A nanobody against a Sel1 repeat protein

A lone cysteine sat among the glutamates and leucines of a largely helical site on the target, a Sel1 repeat family protein from Dyella.

Target sequence: MKRPKSSVPPTLRATMARCFLEASCYLEELGAMEEAISLLRRAASMGSVEAQVNLGVAFSYGMGVDQDEGISRQWLKRAAQAGSSQGAHNLALSYLEHDDPRWAIYWFKRADALGDEDARAYLDALEGVRG

Starting nanobody: QVQLAESGGGLVQAGGSLRLSCAASGRSFSRGFMGWFRQAPGKERDFVAGISRNGDGTYYADSVKGRFTITRDNYKNTLYLQMDSLKPEDTAVYYCKGGGLFIGGDGNNYVWGQGTLVTVSS

The predicted pose of the binder on its target:
């Protein structure tokens, strides 16, 4: 086999993902939201978990995209499954915002397990409210 | 870009009341779920109360239910916490929290205020 599959080496892919993520934040500051979303999609395809969380946030609030909570939750769940405590935390907030406290509790427990230091505070309040 | 500023803290006797405010800087305001948290010396930050974007859903820690009321005014870009029947164990620095921000690197996609001290004397 003379030539391997065309692929970006893992360390370069991580560097590119970080660059796309940072550029998306800069474009957001300039108000170029559609362009920021394009770079977030690139960063996410390169493995940026932060970009997955940011796409979730963007869809929750219609930032450079049409608002869609279902799409938001898909991105946040992918981030959580990739080990993001922020993905799990934001997914829990999405369920809480839409009056689904049982699913909010589930995802706050996942966020806590992933190292989210704020999740316990929410869990104490929610589990007491259900009583 | 978004900055949150709490006010209304102070010294009050047990049984008294305080009203905390959290104002966003300029014309900015959090787009999502907002909340009040508190931290007593030597303890972790605890959730106190939260409110949905539209104000329709409110959530309270058991320790403050029936005594505290969270509200928001999206026109004035302000979050409020009315604290009645205050107890010495309510003594803490109170923080407001807003979301709906992008994260870059290790940052969070939410913002905290700097805090306002509430001291309840017995």
């Amino acid at each position: 086999m003379k030539r391997p599959k065309s692929s970006v080496p893992p360390t370069l892919r991580a560097t590119m993902a970080r660059c796309f993520l940072e550029a998306s934040c800069y474009l957001e500051e300039l108000g170029a939201m559609e362009e920021a979303i394009s770079l977030l999609r690139r960063a996410a395809s390169m493995g940026s978990v932060e970009a997955q969380v940011n796409l979730g946030v963007a869809f929750s609030y219609g930032m450079g995209v049409d608002q869609d909570e279902g799409i938001s939750r898909q991105w946040l769940k992918r981030a959580a499954q990739a080990g993001s405590s922020q993905g799990a935390h934001n997914l829990a907030l999405s369920y809480l915002e839409h009056d689904d406290p049982r699913w909010a509790i589930y995802w706050f427990k996942r966020a806590d397990a992933l190292g989210d230091e704020d999740a316990r505070a929410y869990l104490d309040a929610l589990e007491g409210v259900r009583g | 870009q978004v900055q949150l500023a709490e006010s209304g803290g102070g010294l009050v006797q047990a049984g008294g009341s305080l009203r905390l405010s959290c104002a966003a800087s300029g014309r900015s305001f959090s787009r999502g779920f907002m909340g009040w948290f508190r931290q007593a010396p030597g303890k972790e930050r605890d959730f106190v109360a939260g409110i949905s974007r539209n104000g329709d859903g409110t959530y309270y820690a058991d320790s403050v239910k029936g005594r505290f009321t969270i509200t928001r005014d999206n026109y004035k870009n302000t979050l409020y916490l009315q604290m009645d029947s205050l107890k010495p164990e309510d003594t803490a620095v109170y923080y407001c929290k807003g979301g709906g921000l992008f994260i870059g690197g290790d940052g969070n996609n939410y913002v905290w205020g700097q805090g306002t001290l509430v001291t309840v004397s017995s």

All structures and outcomes here came from computation, and none was measured at the bench. Numbering ran sequentially along each chain, without an antibody scheme. Mutations were always in the binder, and each step began from the best design so far.

Step 1. F33I/I103P changed a CDR1 ring lying against target L93 and L96, and a CDR3 residue that contacted target E50 and V53 and hydrogen-bonded to N54 through its backbone. Bearing these substitutions, the binder was predicted to bind far less strongly. No reliable pose emerged. Proline lacks a backbone NH and restricts the loop, but either mutation could have been responsible.

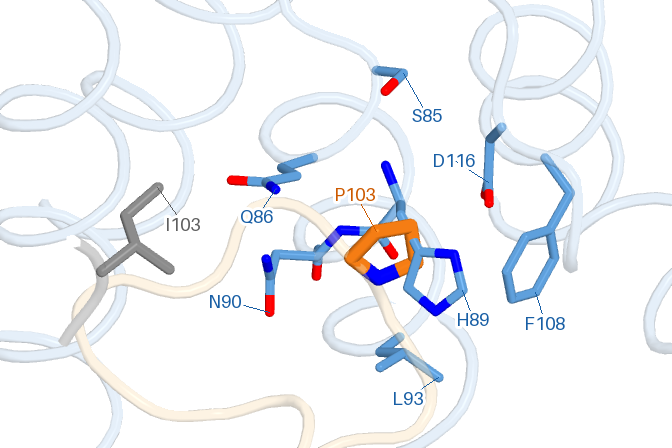
I103P, overlaid on the earlier pose near target Q86, H89 and N90, with the old side chain gray, the new one orange and target residues blue. Each close-up shows one of several predicted models, with close polar atoms joined by dashes; the discussion ignores those that don't recur across predictions.

Step 2. Y59W replaced a CDR2 tyrosine that rested on target L96 and hydrogen-bonded to its backbone. By the model's reckoning, the variant was a weaker binder than the best design so far. Tryptophan kept the packing but not the hydrogen bond, a loss that may have contributed.

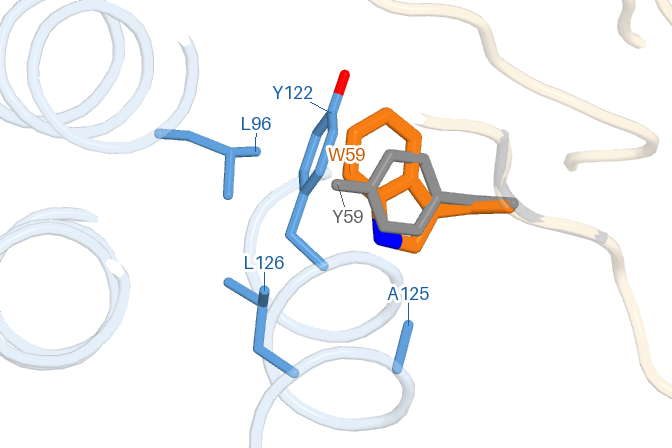
Y59W near target L96, Y122 and A125, with the old binder overlaid on the new pose.

Step 3. Y59R/G105D changed the same tyrosine and a CDR3 glycine that grazed target L21, E22 and E50. The predicted binding verdict was strongly unfavorable. The binder could not be placed with confidence. Aspartate might have been repelled by the glutamates, though its effect was inseparable from losing the tyrosine.

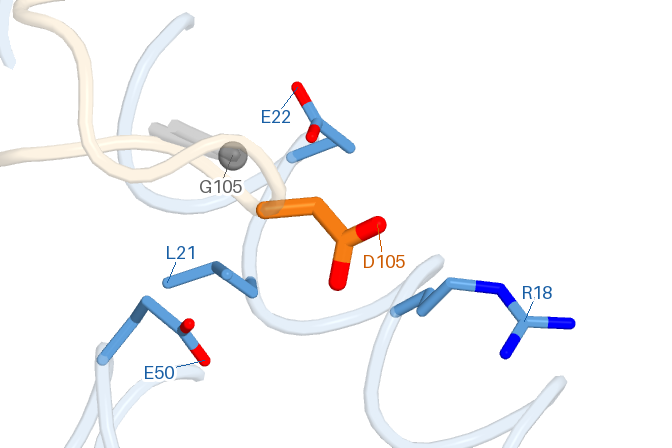
G105D near target R18, L21, E22 and E50.

Step 4. Y110V removed a CDR3 tyrosine hydrogen-bonded to target D118. The modelled variant associated less readily than the best design so far. Valine made no lasting contact, and hydrogen bonds from binder K97, N108 and N109 to target Y122, Q86 and N90, respectively, disappeared. The tyrosine probably helped position this polar stretch.

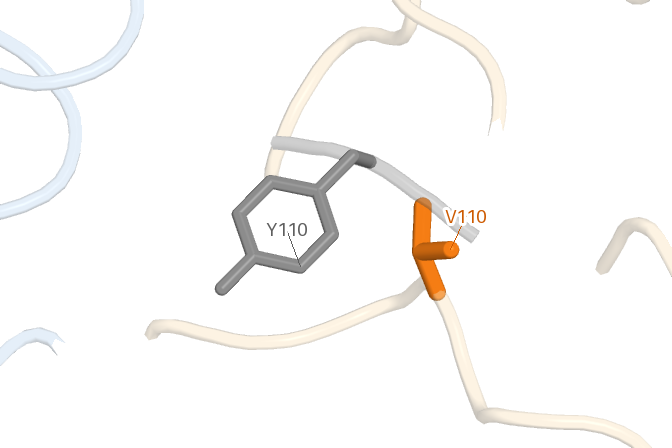
Y110V, with the old binder overlaid on the new pose and no target residue close enough to draw.

Step 5. Y110S put a smaller hydroxyl-bearing residue in place of that partner of target D118. The computed binding call was a weakening. Serine only brushed D118, and binder N108 lost its bond to target Q86. A hydroxyl apparently needed the reach of the ring.

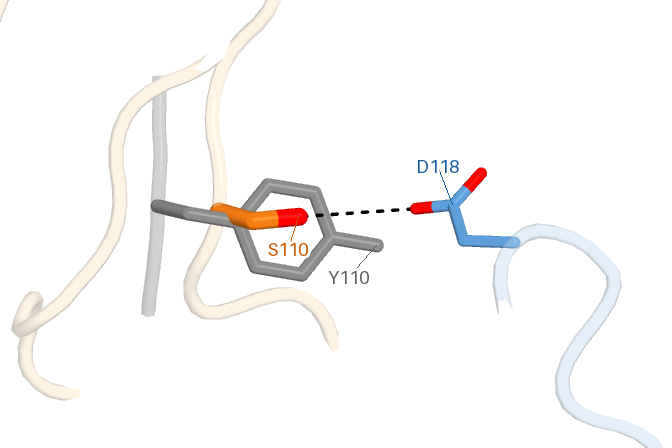
Y110S beside target D118.

Step 6. G32M/F102L changed a CDR1 glycine at the margin of target Y61 and E97, and a CDR3 ring nestled among target E28, M33, L40, N54, V57, A58 and M63. With both substitutions, the binder was expected to bind much less strongly. Its pose was uncertain. Leucine may have underfilled this mostly hydrophobic pocket, or methionine may have crowded CDR1.

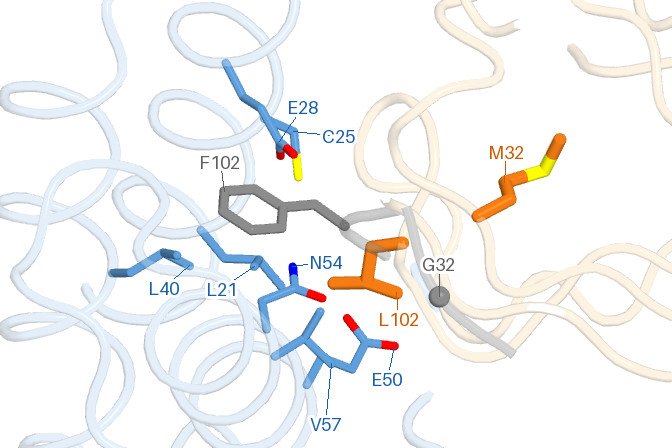
F102L and G32M, with target C25, E28, L40, N54 and V57 among the residues drawn.

Step 7. L101W/D106L altered two CDR3 residues, a leucine just reaching target V57 and an aspartate with no persistent contact. The model rated this variant a weaker binder. It gave no dependable pose, so contacts could not explain the result.

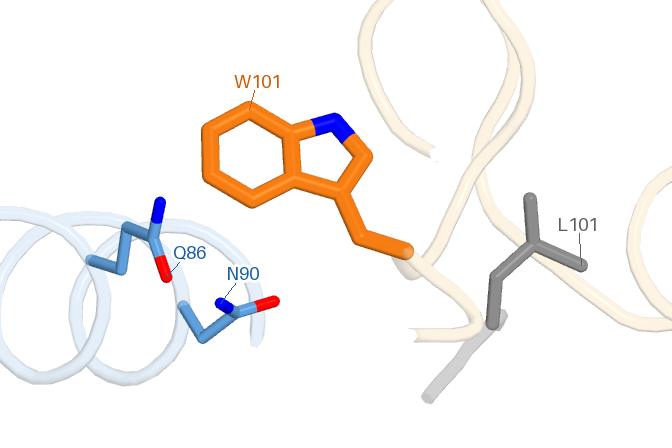
L101W near target Q86 and N90, with the variant overlaid on the earlier pose.

Step 8. Y59H/F102W exchanged the rings on target L96 and in the pocket around target M33. The predicted verdict was about neutral, and the pair was not kept. Histidine retained the L96 packing without the hydrogen bond, while tryptophan occupied the pocket but no longer contacted V57 or A58. Binder G100 gained a backbone bond to target N90, and the bonds lost in step 4 from binder K97, N108 and N109 went again. Both replacements may have been tolerated, or one may have offset the other.

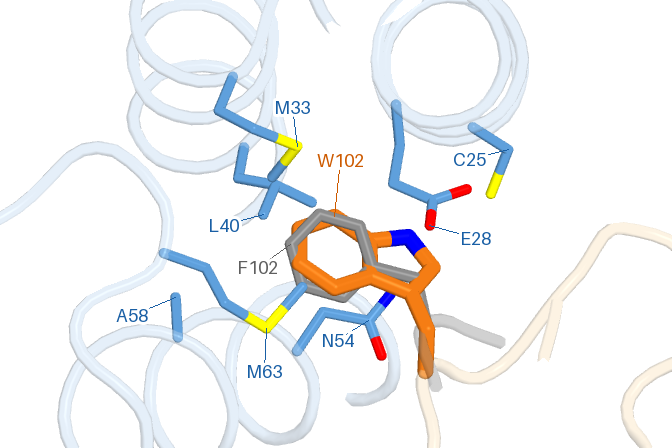
F102W among target E28, M33, L40, N54 and M63.

Step 9. S52L enlarged a CDR2 serine lying against target E97. In the prediction, the variant associated less readily. Leucine still met E97 and binder F33 gained a backbone bond to it, but binder F47 lost contact with target Y122. A bulky hydrophobe beside the glutamate may have shifted the binder.

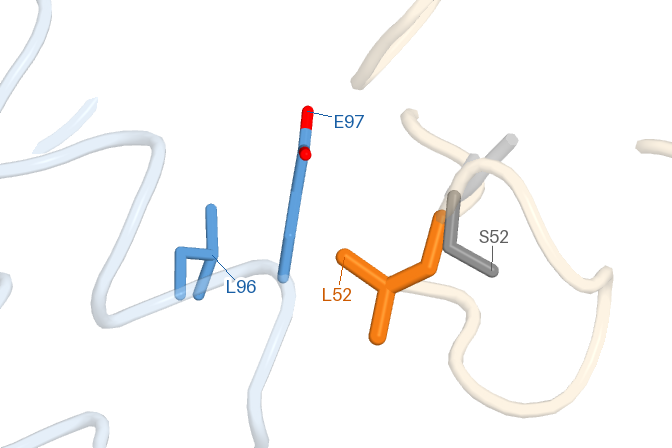
S52L beside target L96 and E97.

Step 10. R31I/G104K changed a CDR1 arginine skimming target Y61 and M63, and a CDR3 glycine skimming target L21, E22 and C25. The computed binding call was an improvement, and this became the best design so far. K104 lay against target C25 and formed a salt bridge with E28, I31 stayed peripheral, and binder F33 gained a backbone bond to target E97. Lysine's hydrocarbon stem and positive tip plausibly suited this acidic helix, although neither mutation was tested alone.

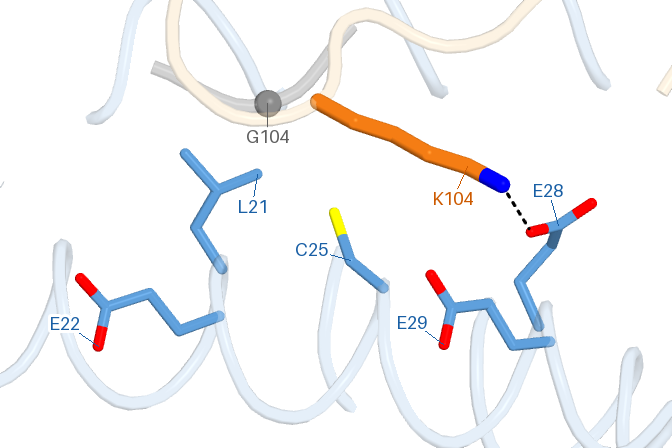
G104K among target L21, E22, C25, E28 and E29.

Step 11. F33G/I103P removed the ring contacting target L93, L96 and E97, and replaced the isoleucine by target E50, V53 and Q86 whose backbone bonded to N54. Carrying these substitutions, the binder was predicted to bind far less strongly. As in step 1, no pose was trustworthy, and lost ring packing could not be separated from the effect of proline.

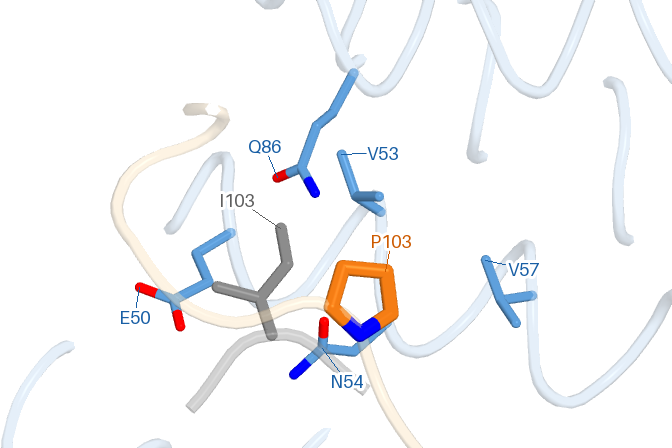
I103P near target E50, V53, N54, V57 and Q86.

Step 12. I31N/I103V made the residue at the edge of target Y61 polar and shortened the isoleucine by target E50, V53 and Q86. By the model's estimate, the variant was a stronger binder, and both mutations were carried forward. N31 remained marginal, and V103 kept only the backbone bond to target N54. Binder R53 left target Y61 for E97 packing and a salt bridge with E69, and binder K104 reached target L21. Binder F33 lost its packing with target E97, and binder K97 a salt bridge with target D118. The benefit may have come from this resettling, with neither mutation isolated.

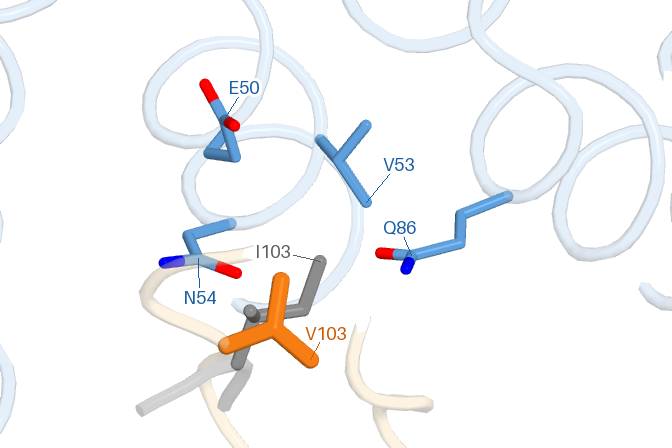
I103V near target E50, V53, N54 and Q86.

Step 13. R27K/F33Y changed a CDR1 arginine that held target E28 by a salt bridge, packing and a bond to its backbone, along with the ring on target L93 and L96. The modelled verdict was strongly unfavorable. K27 made no stable contact, and Y33 lay against target Y61, L93 and E97 but left L96. Binder R53 lost packing and its backbone bond with target E97, and binder K104 left target L21. Lysine may have lacked arginine's reach, or the added hydroxyl may have displaced the ring.

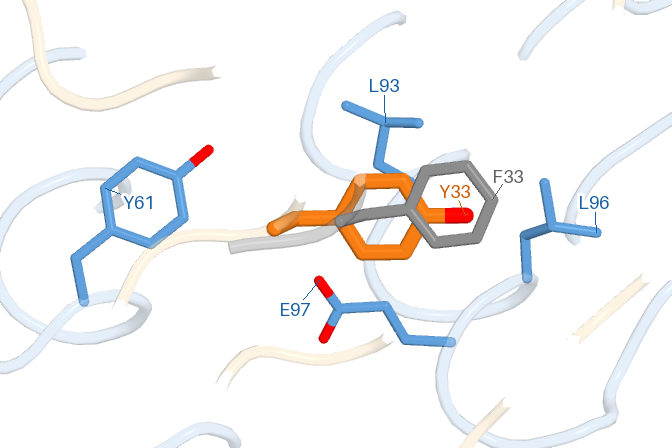
F33Y among target Y61, L93, L96 and E97.

Step 14. S52T added a methyl group to a serine by then only grazing target E97. The variant was predicted to associate more readily and became the best design so far. Threonine sat against E97, with no other contact changes. It probably filled a small gap while keeping the hydroxyl and avoiding leucine's bulk.

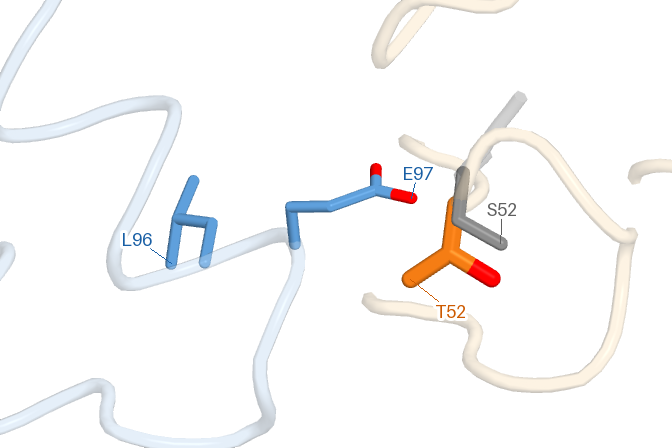
S52T beside target L96 and E97.

Step 15. Y59T/G105T replaced the tyrosine bonded to target L96 and the glycine at the fringe of target E50. The computed binding call was a large weakening. Both threonines made only glancing contact. Binder F47, K104 and N109 lost packing with target A121, L21 and V57, respectively, and binder E44 approached the like-charged target D124. Losing the ring may have loosened the pose, though G105T could have contributed.

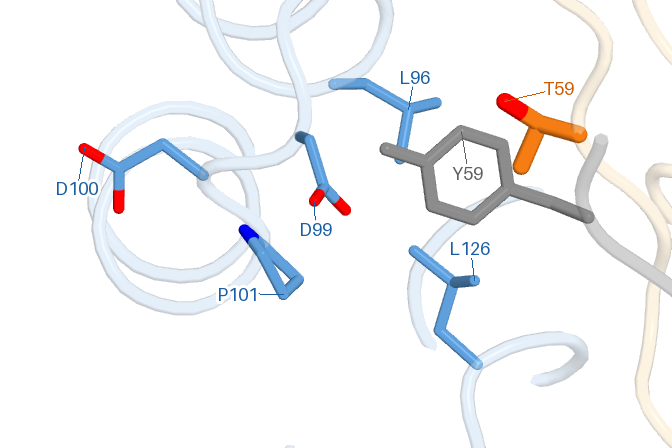
Y59T near target L96, D99, D100, P101 and L126.

Step 16. S30Y/G105W enlarged a CDR1 serine against target Y61 and the glycine near target E50. With these substitutions, the modelled binder bound less strongly. Y30 kept the Y61 contact, W105 reached target R18 and E22, and binder F102 met target C25. However, binder R27 and R53 lost hydrogen bonds to target E28 and Q67, respectively, and binder K104 left target L21. The added bulk seemingly disturbed more useful contacts than it created.

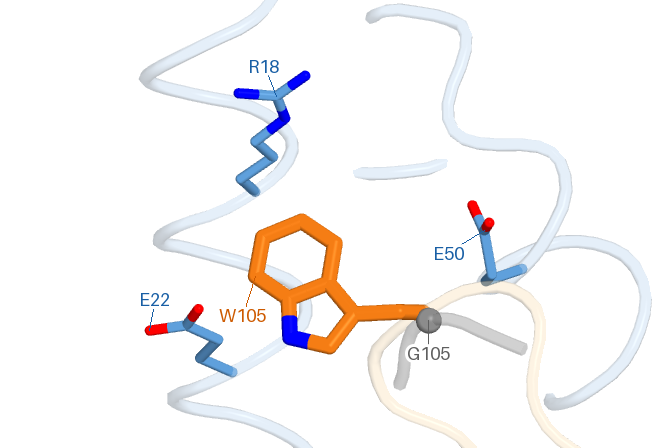
G105W near target R18, E22 and E50.

Step 17. G100F/Y110D changed a CDR3 glycine bordering target V57, Y61 and M63, and the tyrosine resting on target H89 and bonded to D118. The model judged the variant a far weaker binder. F100 contacted target V57, Y61, N90 and L93, but D110 sat close to the like-charged D118. Binder K97 gained a salt bridge with D118 while losing its bond to target Y122, and binder R27 and R53 lost the same bonds as in step 16. Repulsion and the missing tyrosine were plausible causes, as was crowding by F100.

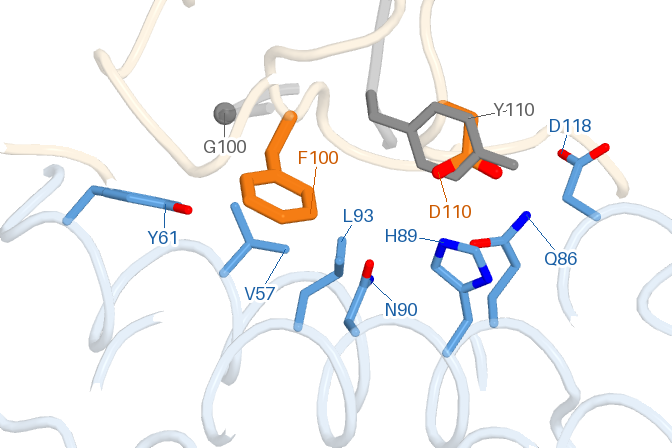
G100F and Y110D, with target V57, Y61, N90, L93 and D118 among the residues drawn.

Step 18. Y59F removed just the hydroxyl from the tyrosine bonded to the target L96 backbone. The predicted verdict was strongly unfavorable. The ring stayed on L96, but the hydrogen bond vanished, as did binder R53's bond to target Q67 and binder Y110's packing on target D118. The hydroxyl evidently mattered here, although contacts did not explain why tryptophan, or histidine paired with F102W, had cost less without that bond.

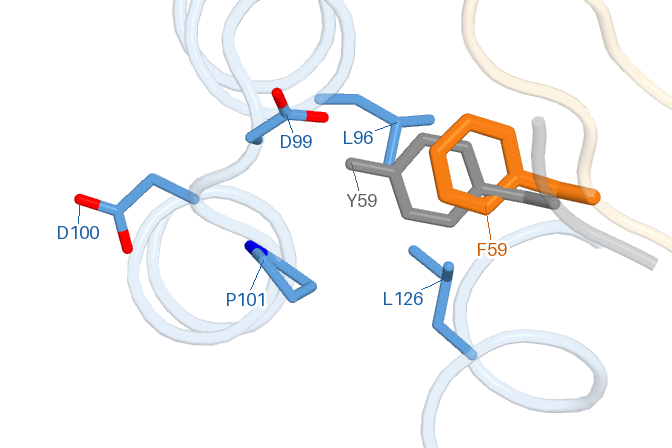
Y59F near target L96, D99, D100, P101 and L126.

The best design overall came from step 14 and differed from the start by R31N/S52T/I103V/G104K. It had a confidently modelled interface and was predicted to bind far more strongly than the starting nanobody.

Final sequence: QVQLAESGGGLVQAGGSLRLSCAASGRSFSNGFMGWFRQAPGKERDFVAGITRNGDGTYYADSVKGRFTITRDNYKNTLYLQMDSLKPEDTAVYYCKGGGLFVKGDGNNYVWGQGTLVTVSS

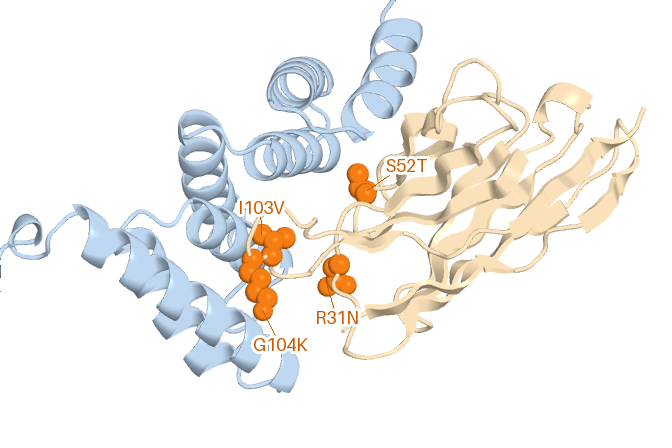
The final complex, with the target pale blue, the binder pale orange and the side chains that differ from the start as orange spheres.

The predictions favored a binder with aromatic anchors: F102 in the pocket lined by target M33, L40 and M63, F33 on target L93 and L96, and framework F37 and F47 on target A121 and Y122. The first two were mutated only in pairs, and the framework rings never. Evidence was clearest for tyrosines at binder 59 and 110, combining packing with hydrogen bonds to the target L96 backbone and D118.

Around these, the predictions favored a small threonine at binder 52 against target E97, and valine at 103 preserving the backbone bond to target N54. Long basic side chains suited this acidic surface, with binder R27 on target E28, R53 by target E69 and E97, and K104 along target L21, E22 and C25, though its E28 salt bridge did not persist. Binder K97, N108 and N109 supplied hydrogen bonds to target H89, Y122, Q86 and N90.

The predictions disfavored leucine at binder 52, phenylalanine or tryptophan at 59, and short side chains at 110. On evidence from paired mutations only, they also argued against proline at 103, replacing glycine at 105, and placing an acid beside target D118.